The target is a response regulator from Rhodanobacteraceae, possibly a single domain of the protein.

Target sequence: MTIAGKETAAGSAKDRALVVDDCADLRKLFCLMLDELGFDAIEAANAHVALAILDTAGPFDLLLTDVTMPGSIDGSLLASMAMRRYPGMAIVVTTALPGESLEALPEEIALLPKPFYLTELASYIERARGRSSGAPPR

Starting binder sequence: MSLLEKVKELAEKYAGDRRGYALAFFAMIFVEAAERFKSKPKSKKIERLMRSLLKYIKRKGKRYGFDDDDLDKVFDLVEEALAQ

The predicted pose of the binder on its target:
């Protein structure tokens, strides 16, 4: 019998993350980084697949998405939709270019420039988790 | 310039080249993990991360036809981190 996420979080189960990026190698890297940070990660190559996963395989504790992806839905729109539908989920948006598609991105969602260190990713995740508690980052 | 800064500059240099960029990004995280391992040399978790990153770097570098100069730079930086 495989032990795969059937139990509620009881201190032995990892948090769950959804990684959305159109680059397969970067998705693999981010999964390795998130595993180090205590997450089991699921991958999506685009926002359409990501929305289907959120609807059918939730709940998730973290959404990590690139802002720019091919297709009709970009990462900033995905992040906005996810924030409204899953207000307790931490959301981090990554970008290769500053300012790209930022007009659709809610200000409370952290924007993490690529390339980033493991320590920076950890910091952004903690900020994203803290926003729902009302404690501002220092 | 520190090793971590050198590898980050390499990753930034290849922004827009999807294969080269990804490999340099992997190397950046490997170097960061190696520096944290020096502070915590008995951490099995950090050591496991380093092994996973290195395995990927070696396999994908050979597979993607990465430019010889770029591949040499990536491996040199990774080897320098291991020599610590």
């Amino acid at each position: 019998m495989t032990i795969a996420g059937k139990e509620t979080a009881a201190g032995s189960a990892k948090d769950r993350a959804l990684v959305v990026d159109d680059c397969a190698d970067l998705r693999k890297l981010f999964c390795l980084m998130l595993d180090e940070l205590g997450f089991d990660a699921i991958e999506a190559a685009n926002a359409h697949v990501a929305l289907a996963i959120l609807d059918t395989a939730g709940p998730f504790d973290l959404l990590l998405t690139d802002v720019t992806m091919p297709g009709s839905i970009d990462g900033s729109l995905l992040a906005s939709m996810a924030m409204r539908r899953y207000p307790g989920m931490a959301i981090v948006v990554t970008t290769a270019l500053p300012g790209e598609s930022l007009e659709a991105l809610p200000e409370e969602i952290a924007l993490l420039p690529k390339p980033f260190y493991l320590t920076e990713l950890a910091s952004y995740i903690e900020r994203a988790r803290g926003r729902s508690s009302g404690a501002p980052p220092r | 310039m520190s090793l971590l800064e050198k590898v980050k500059e390499l990753a930034e240099k290849y922004a827009g080249d999807r294969r080269g960029y990804a490999l340099a990004f992997f190397a950046m995280i490997f170097v960061e993990a190696a520096e944290r391992f020096k502070s915590k040399p008995k951490s099995k978790k950090i050591e496991r991360l380093m092994r996973s990153l290195l395995k990927y770097i070696k396999r994908k570098g050979k597979r993607y036809g990465f430019d010889d100069d770029d591949l040499d730079k990536v491996f040199d930086l990774v080897e320098e981190a291991l020599a610590q």

All structures and binding outcomes described here come from computation, not from experiment.

## Design 1: positions 20 and 45

With methionine in place of the binder's Gly20 and arginine in place of Lys45, the design comes out ahead of the start in the prediction. Position 20 makes no lasting contact in either form. On the binder's third helix, Lys45 donates a hydrogen bond to the backbone of target Glu36, whereas arginine bonds to the backbone of Asp35 while still resting against Glu36. Arginine may suit this acidic helix end, although methionine could also help by stiffening the second helix. Both substitutions enter the running best.

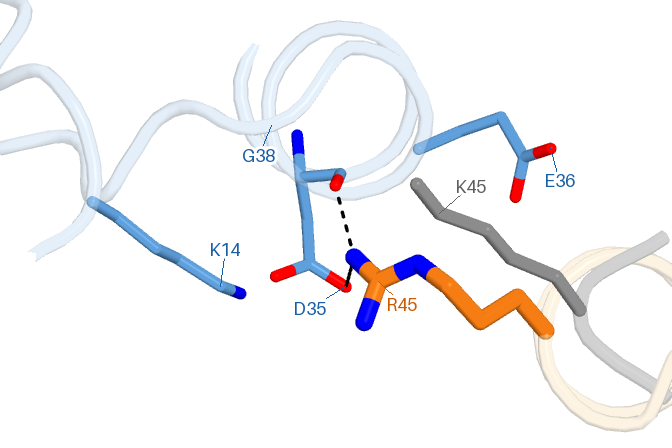
Arginine in place of Lys45 near target Asp35 and Glu36, with the old side chain gray, the new one orange and target residues blue. The close-ups each come from a single predicted structure, whose polar contacts are dashed; the text counts only contacts that most of the models share.

## Design 2: positions 25, 32 and 49

Leucine in place of the binder's Phe25, tyrosine in place of Glu32 and histidine in place of Leu49 make predicted binding far weaker. The variant has no reliable placement, so only the old contacts offer clues. In the running best, Phe25 on the second helix sits among target Leu26, Leu29, Phe30 and the loop from Lys114 to Phe116. Glu32 hydrogen-bonds to target Leu118 and Thr119, and Leu49 lies against target Leu32 and Glu36. Disturbing any of these could explain the loss.

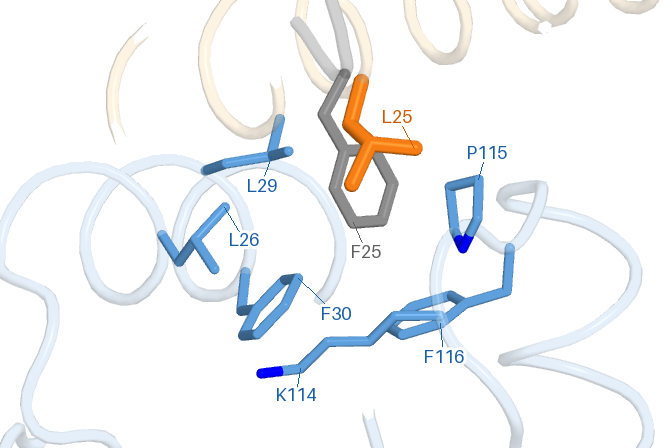
Leucine in place of Phe25, overlaid on the earlier pose, among target Leu26, Leu29, Phe30 and Phe116.

## Design 3: positions 46 and 49

Leucine in place of the binder's Ile46 and methionine in place of Leu49 leave the modelled interface essentially unchanged. Position 46 still only grazes target Glu36, and methionine meets target Leu32 and Glu36 as leucine does. This part of the third helix seems to tolerate hydrophobic residues of similar size. Neither substitution is retained.

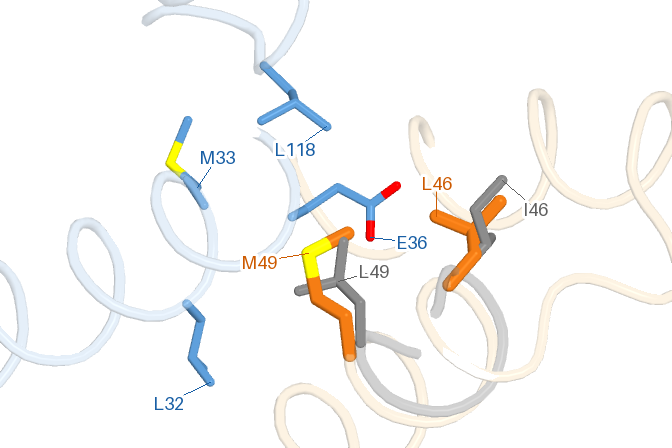
Methionine in place of Leu49 and leucine in place of Ile46, near target Leu32 and Glu36.

## Design 4: positions 18, 25 and 46

Lysine in place of the binder's Arg18, valine in place of Phe25 and histidine in place of Ile46 put the design far behind in the prediction. Lysine preserves the salt bridge to target Asp22, while histidine gives up only a marginal contact. Valine, however, reaches just Leu29 of the target pocket that phenylalanine fills. The binder shifts, gaining polar contacts with target Asp35 and Glu36 but losing some of its hold on Tyr117. An underfilled pocket is the likeliest cause.

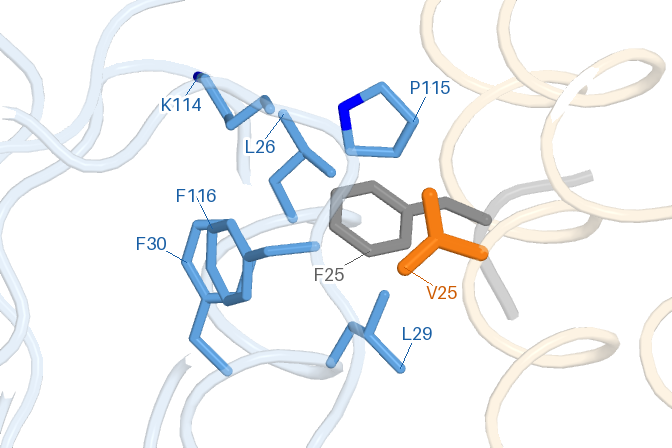
Valine in place of Phe25, with target Leu26, Leu29, Phe30 and Phe116.

## Design 5: positions 32, 56 and 64

The binder receives leucine in place of Glu32, arginine in place of Tyr56 and asparagine in place of Tyr64, and the modelled interface deteriorates sharply. No dependable bound arrangement emerges. Leucine cannot accept the hydrogen bonds that glutamate takes from the backbone of target Leu118 and Thr119, and both replaced tyrosines are hydrogen-bond partners of target Asp25 in the running best. Either patch could be responsible.

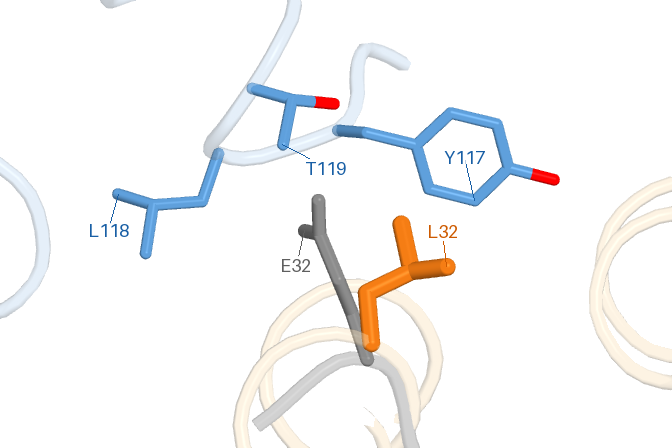
Leucine in place of Glu32, overlaid on the earlier pose, beside target Tyr117, Leu118 and Thr119.

## Design 6: positions 32 and 53

Leucine in place of the binder's Glu32, now with valine in place of Leu53, is again predicted to bind far more weakly. The placement is once more uncertain, even with the tyrosines intact. Since Leu53 only brushes target Leu29 and Leu32, suspicion falls on the loss of Glu32. Target Leu118 and Thr119 begin a helix, where exposed backbone amides are natural partners for a carboxylate.

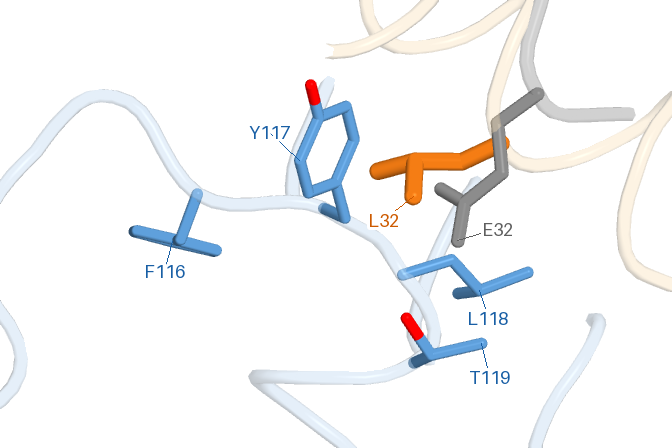
Leucine in place of Glu32, overlaid on the earlier pose, with target residues Phe116 to Thr119.

## Design 7: positions 18, 26 and 29

Predicted binding is much weaker with alanine in place of the binder's Arg18, tryptophan in place of Phe26 and valine in place of Ile29. Alanine forfeits the salt bridge to target Asp22, and valine retains target Leu29 and Met33 but falls short of Tyr117. Tryptophan adds a hydrogen bond to the backbone of target Asp25 and a contact with Leu32. These additions apparently cannot offset the losses, though the larger ring may itself fit poorly.

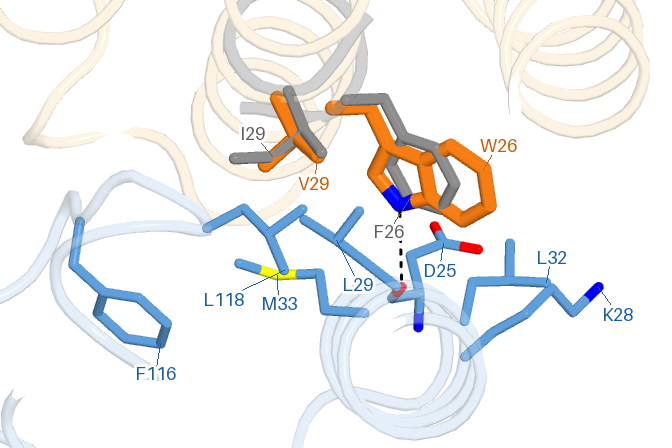
Tryptophan in place of Phe26 and valine in place of Ile29, near target Asp25, Leu29, Leu32 and Met33.

## Design 8: positions 26 and 32

With asparagine in place of the binder's Phe26 and aspartate in place of Glu32, the design comes out behind in the prediction. Asparagine keeps target Leu29 but loses the ring's contacts with Asp25 and Lys28. Aspartate, one methylene shorter than glutamate, still bonds to the backbone of target Leu118 but no longer to Thr119. Reach therefore seems to matter as well as charge, although position 26 may share the blame.

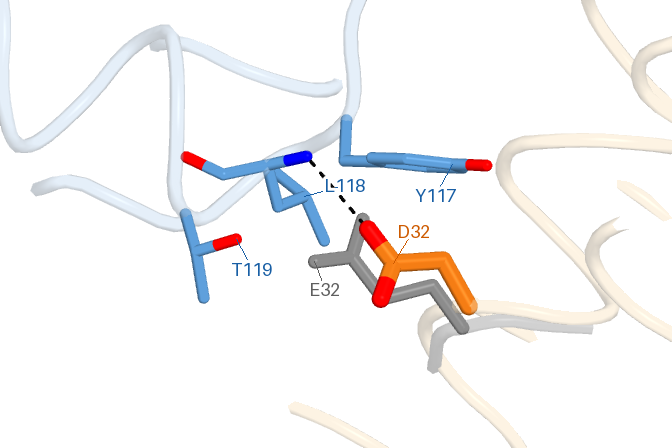
Aspartate in place of Glu32, beside target Tyr117, Leu118 and Thr119.

## Design 9: positions 21 and 45

Valine in place of the binder's Tyr21 and tyrosine in place of Arg45 cause the modelled interface to deteriorate greatly. Valine loses light contacts with target Leu26, Lys114 and Pro115. The new tyrosine lies against target Glu36 and Leu118, but lacks arginine's positive charge and its bond to the Asp35 backbone. Binder Leu49 and Ser52 also lose contacts, suggesting that the third helix is less well seated.

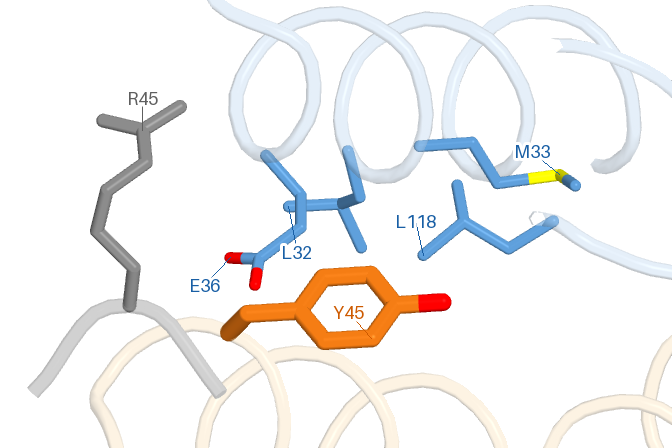
Tyrosine in place of Arg45, with the old binder overlaid on the new pose, near target Glu36 and Leu118.

## Design 10: positions 8, 11 and 15

Given arginine in place of Lys8, valine in place of Ala11 and arginine in place of Ala15, the binder is predicted to bind more tightly. On the first helix, Arg8 keeps lysine's contacts with target Pro115 and Tyr117, adding a hydrogen bond to the Pro115 backbone and a salt bridge to Glu120. Val11 offers target Pro115 a larger nonpolar surface. From the following loop, Arg15 bonds to the backbone of target Ala96 and Lys114, where alanine makes no stable contact.

Long hydrogen-bond donors plausibly suit the exposed carbonyls of these target loops, but the gain cannot be assigned to one substitution. Although binder Tyr64 loses its bond to target Asp25, this design becomes the running best.

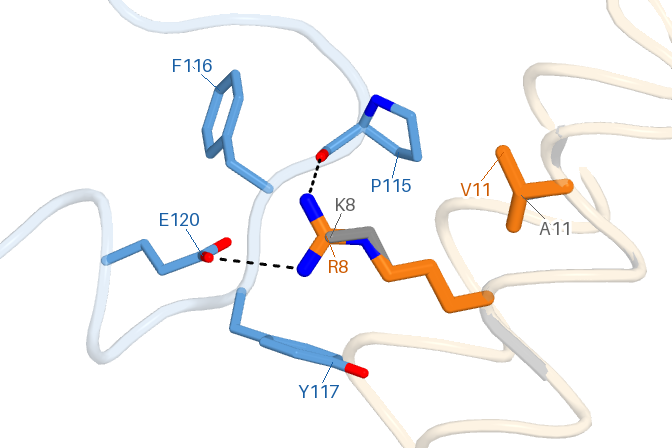
Arginine in place of Lys8 and valine in place of Ala11, near target Pro115, Tyr117 and Glu120.

## Design 11: positions 25, 26 and 52

Valine in place of the binder's Phe25, glutamine in place of Phe26 and tryptophan in place of Ser52 leave the design far behind in the prediction. Its position on the target cannot be trusted. Removing both rings presumably strips away much of the hydrophobic contact around target Leu29, and tryptophan may be too bulky where serine meets target Leu32.

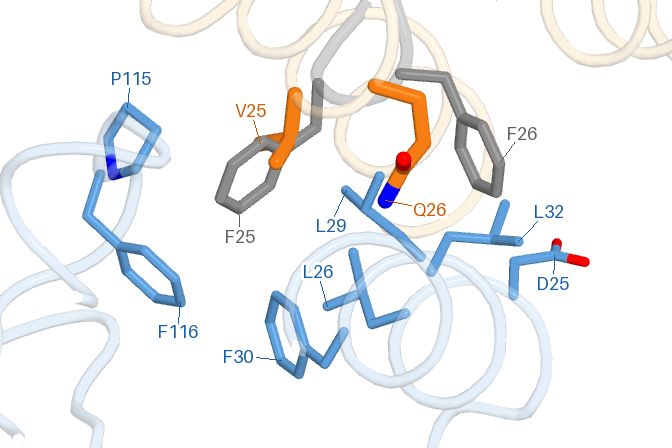
Valine in place of Phe25 and glutamine in place of Phe26, overlaid on the earlier pose, near target Leu26, Leu29 and Phe30.

## Design 12: positions 8, 32 and 60

Predicted binding is weaker with lysine in place of the binder's Arg8, asparagine in place of Glu32 and arginine in place of Lys60. Position 60 keeps its salt bridge to target Asp25. Lys8 and Asn32 both still touch target Tyr117, but the former loses the links to Pro115 and Glu120, and the latter those to Leu118 and Thr119. Contact with the tyrosine seems insufficient without the surrounding polar bonds.

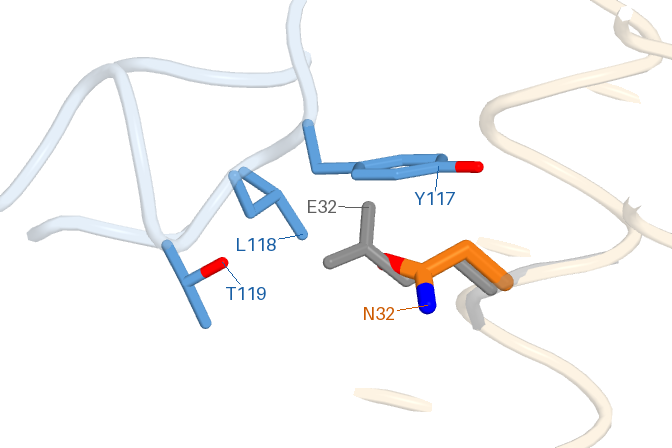
Asparagine in place of Glu32, beside target Tyr117, Leu118 and Thr119.

## Design 13: positions 49, 52 and 53

The modelled interface deteriorates with valine in place of the binder's Leu49, alanine in place of Ser52 and methionine in place of Leu53. All three old residues touch target Leu32, if only lightly for Leu53, and none of the new ones holds a lasting contact. Binder Arg45 also loses its bonds to the backbone of target Asp35 and Glu36. The shorter side chains at 49 and 52 may leave the third helix poorly supported.

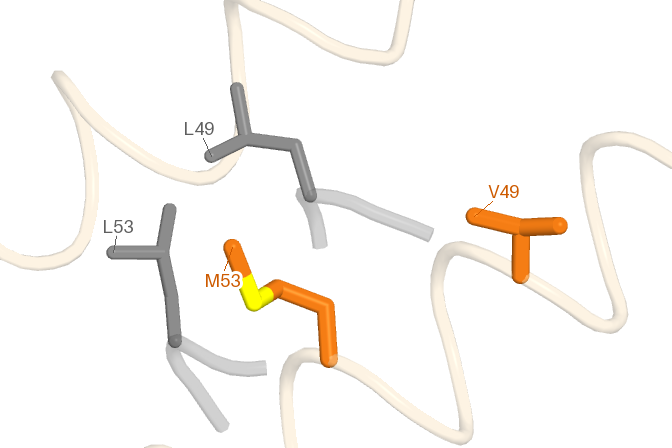
Valine in place of Leu49 and methionine in place of Leu53, with the old binder overlaid on the new pose and no target residue near enough to draw.

## Design 14: positions 8, 21 and 64

With methionine in place of Arg8, glutamate in place of Tyr21 and asparagine in place of Tyr64, the binder is predicted to bind much more weakly. Methionine keeps target Tyr117 but cannot reproduce arginine's bonds to Pro115 and Glu120. The two tyrosines give up only faint contacts, so the contacts may not fully explain so large a decline.

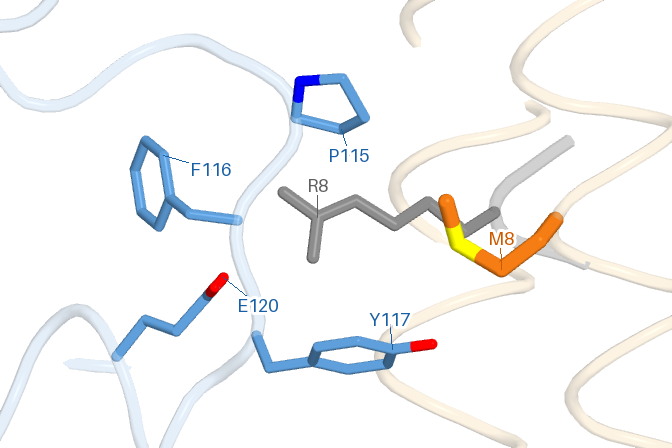
Methionine in place of Arg8, near target Pro115, Tyr117 and Glu120.

## Design 15: positions 25, 28 and 53

Tyrosine in place of the binder's Phe25, valine in place of Met28 and phenylalanine in place of Leu53 make predicted binding far weaker. The model finds no convincing placement. Tyrosine would bring a hydroxyl into a largely nonpolar pocket, and valine probably cannot span target Pro115, Phe116 and Tyr117 as methionine does. Crowding at position 53 is another possibility.

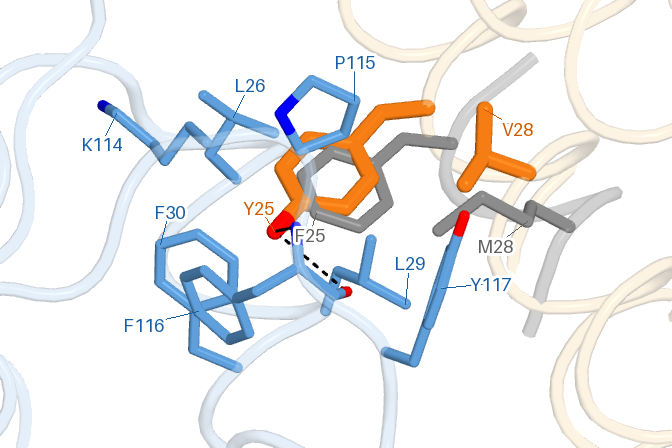
Tyrosine in place of Phe25 and valine in place of Met28, overlaid on the earlier pose, near target Leu26, Phe30 and Pro115 to Tyr117.

## Design 16: positions 26 and 28

Histidine in place of the binder's Phe26 and serine in place of Met28 come out behind in the prediction. Histidine keeps target Leu29 but loses Lys28, while serine abandons target Pro115 and Phe116 and scarcely reaches Tyr117. Both are smaller and more polar than the residues they replace, which probably thins the hydrophobic center of the interface.

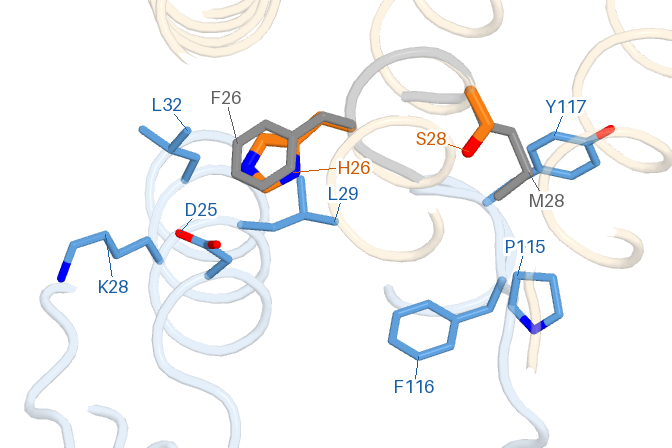
Histidine in place of Phe26 and serine in place of Met28, with target Lys28, Leu29 and Pro115 to Tyr117.

## What the predictions favor

Design 10 is the best overall, with a confidently modelled interface and predicted binding far stronger than that of the start. It carries Arg8, Val11, Arg15, Met20 and Arg45.

Final binder sequence: MSLLEKVRELVEKYRGDRRMYALAFFAMIFVEAAERFKSKPKSKRIERLMRSLLKYIKRKGKRYGFDDDDLDKVFDLVEEALAQ

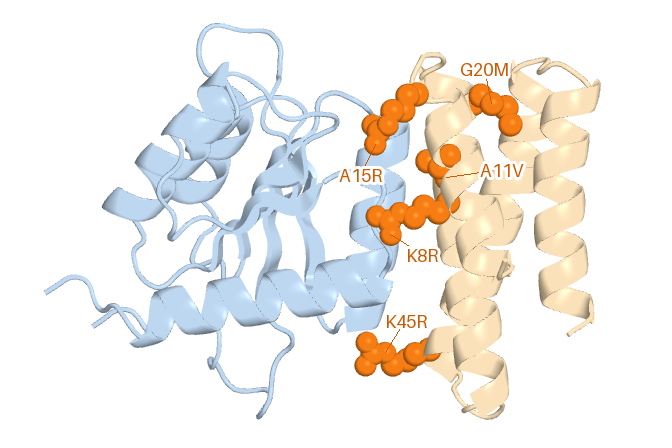
The final complex, with the target pale blue, the binder pale orange and the side chains that differ from the start shown as orange spheres.

Because substitutions were always made in groups, the preferences at individual positions are inferences. The predictions favor a hydrophobic center on the binder's second helix: phenylalanine at 25 in the pocket between target Leu26, Leu29, Phe30 and Phe116, supported by Phe26, Met28 and Ile29. Beside it, they favor glutamate at 32, whose carboxylate reaches both target Leu118 and Thr119. On the third helix, leucine or methionine at 49 covers target Leu32.

Around this center, the predictions favor long, positively charged side chains facing the target's acids and backbone carbonyls. These are binder Arg8 at target Pro115 and Glu120, Arg15 at Ala96 and Lys114, Arg45 at Asp35 and Glu36, and basic residues at binder positions 18 and 60 opposite target Asp22 and Asp25. They disfavor smaller or more polar residues in the hydrophobic center, shorter or uncharged replacements for Glu32, and loss of the positive charge at binder positions 8, 18 or 45.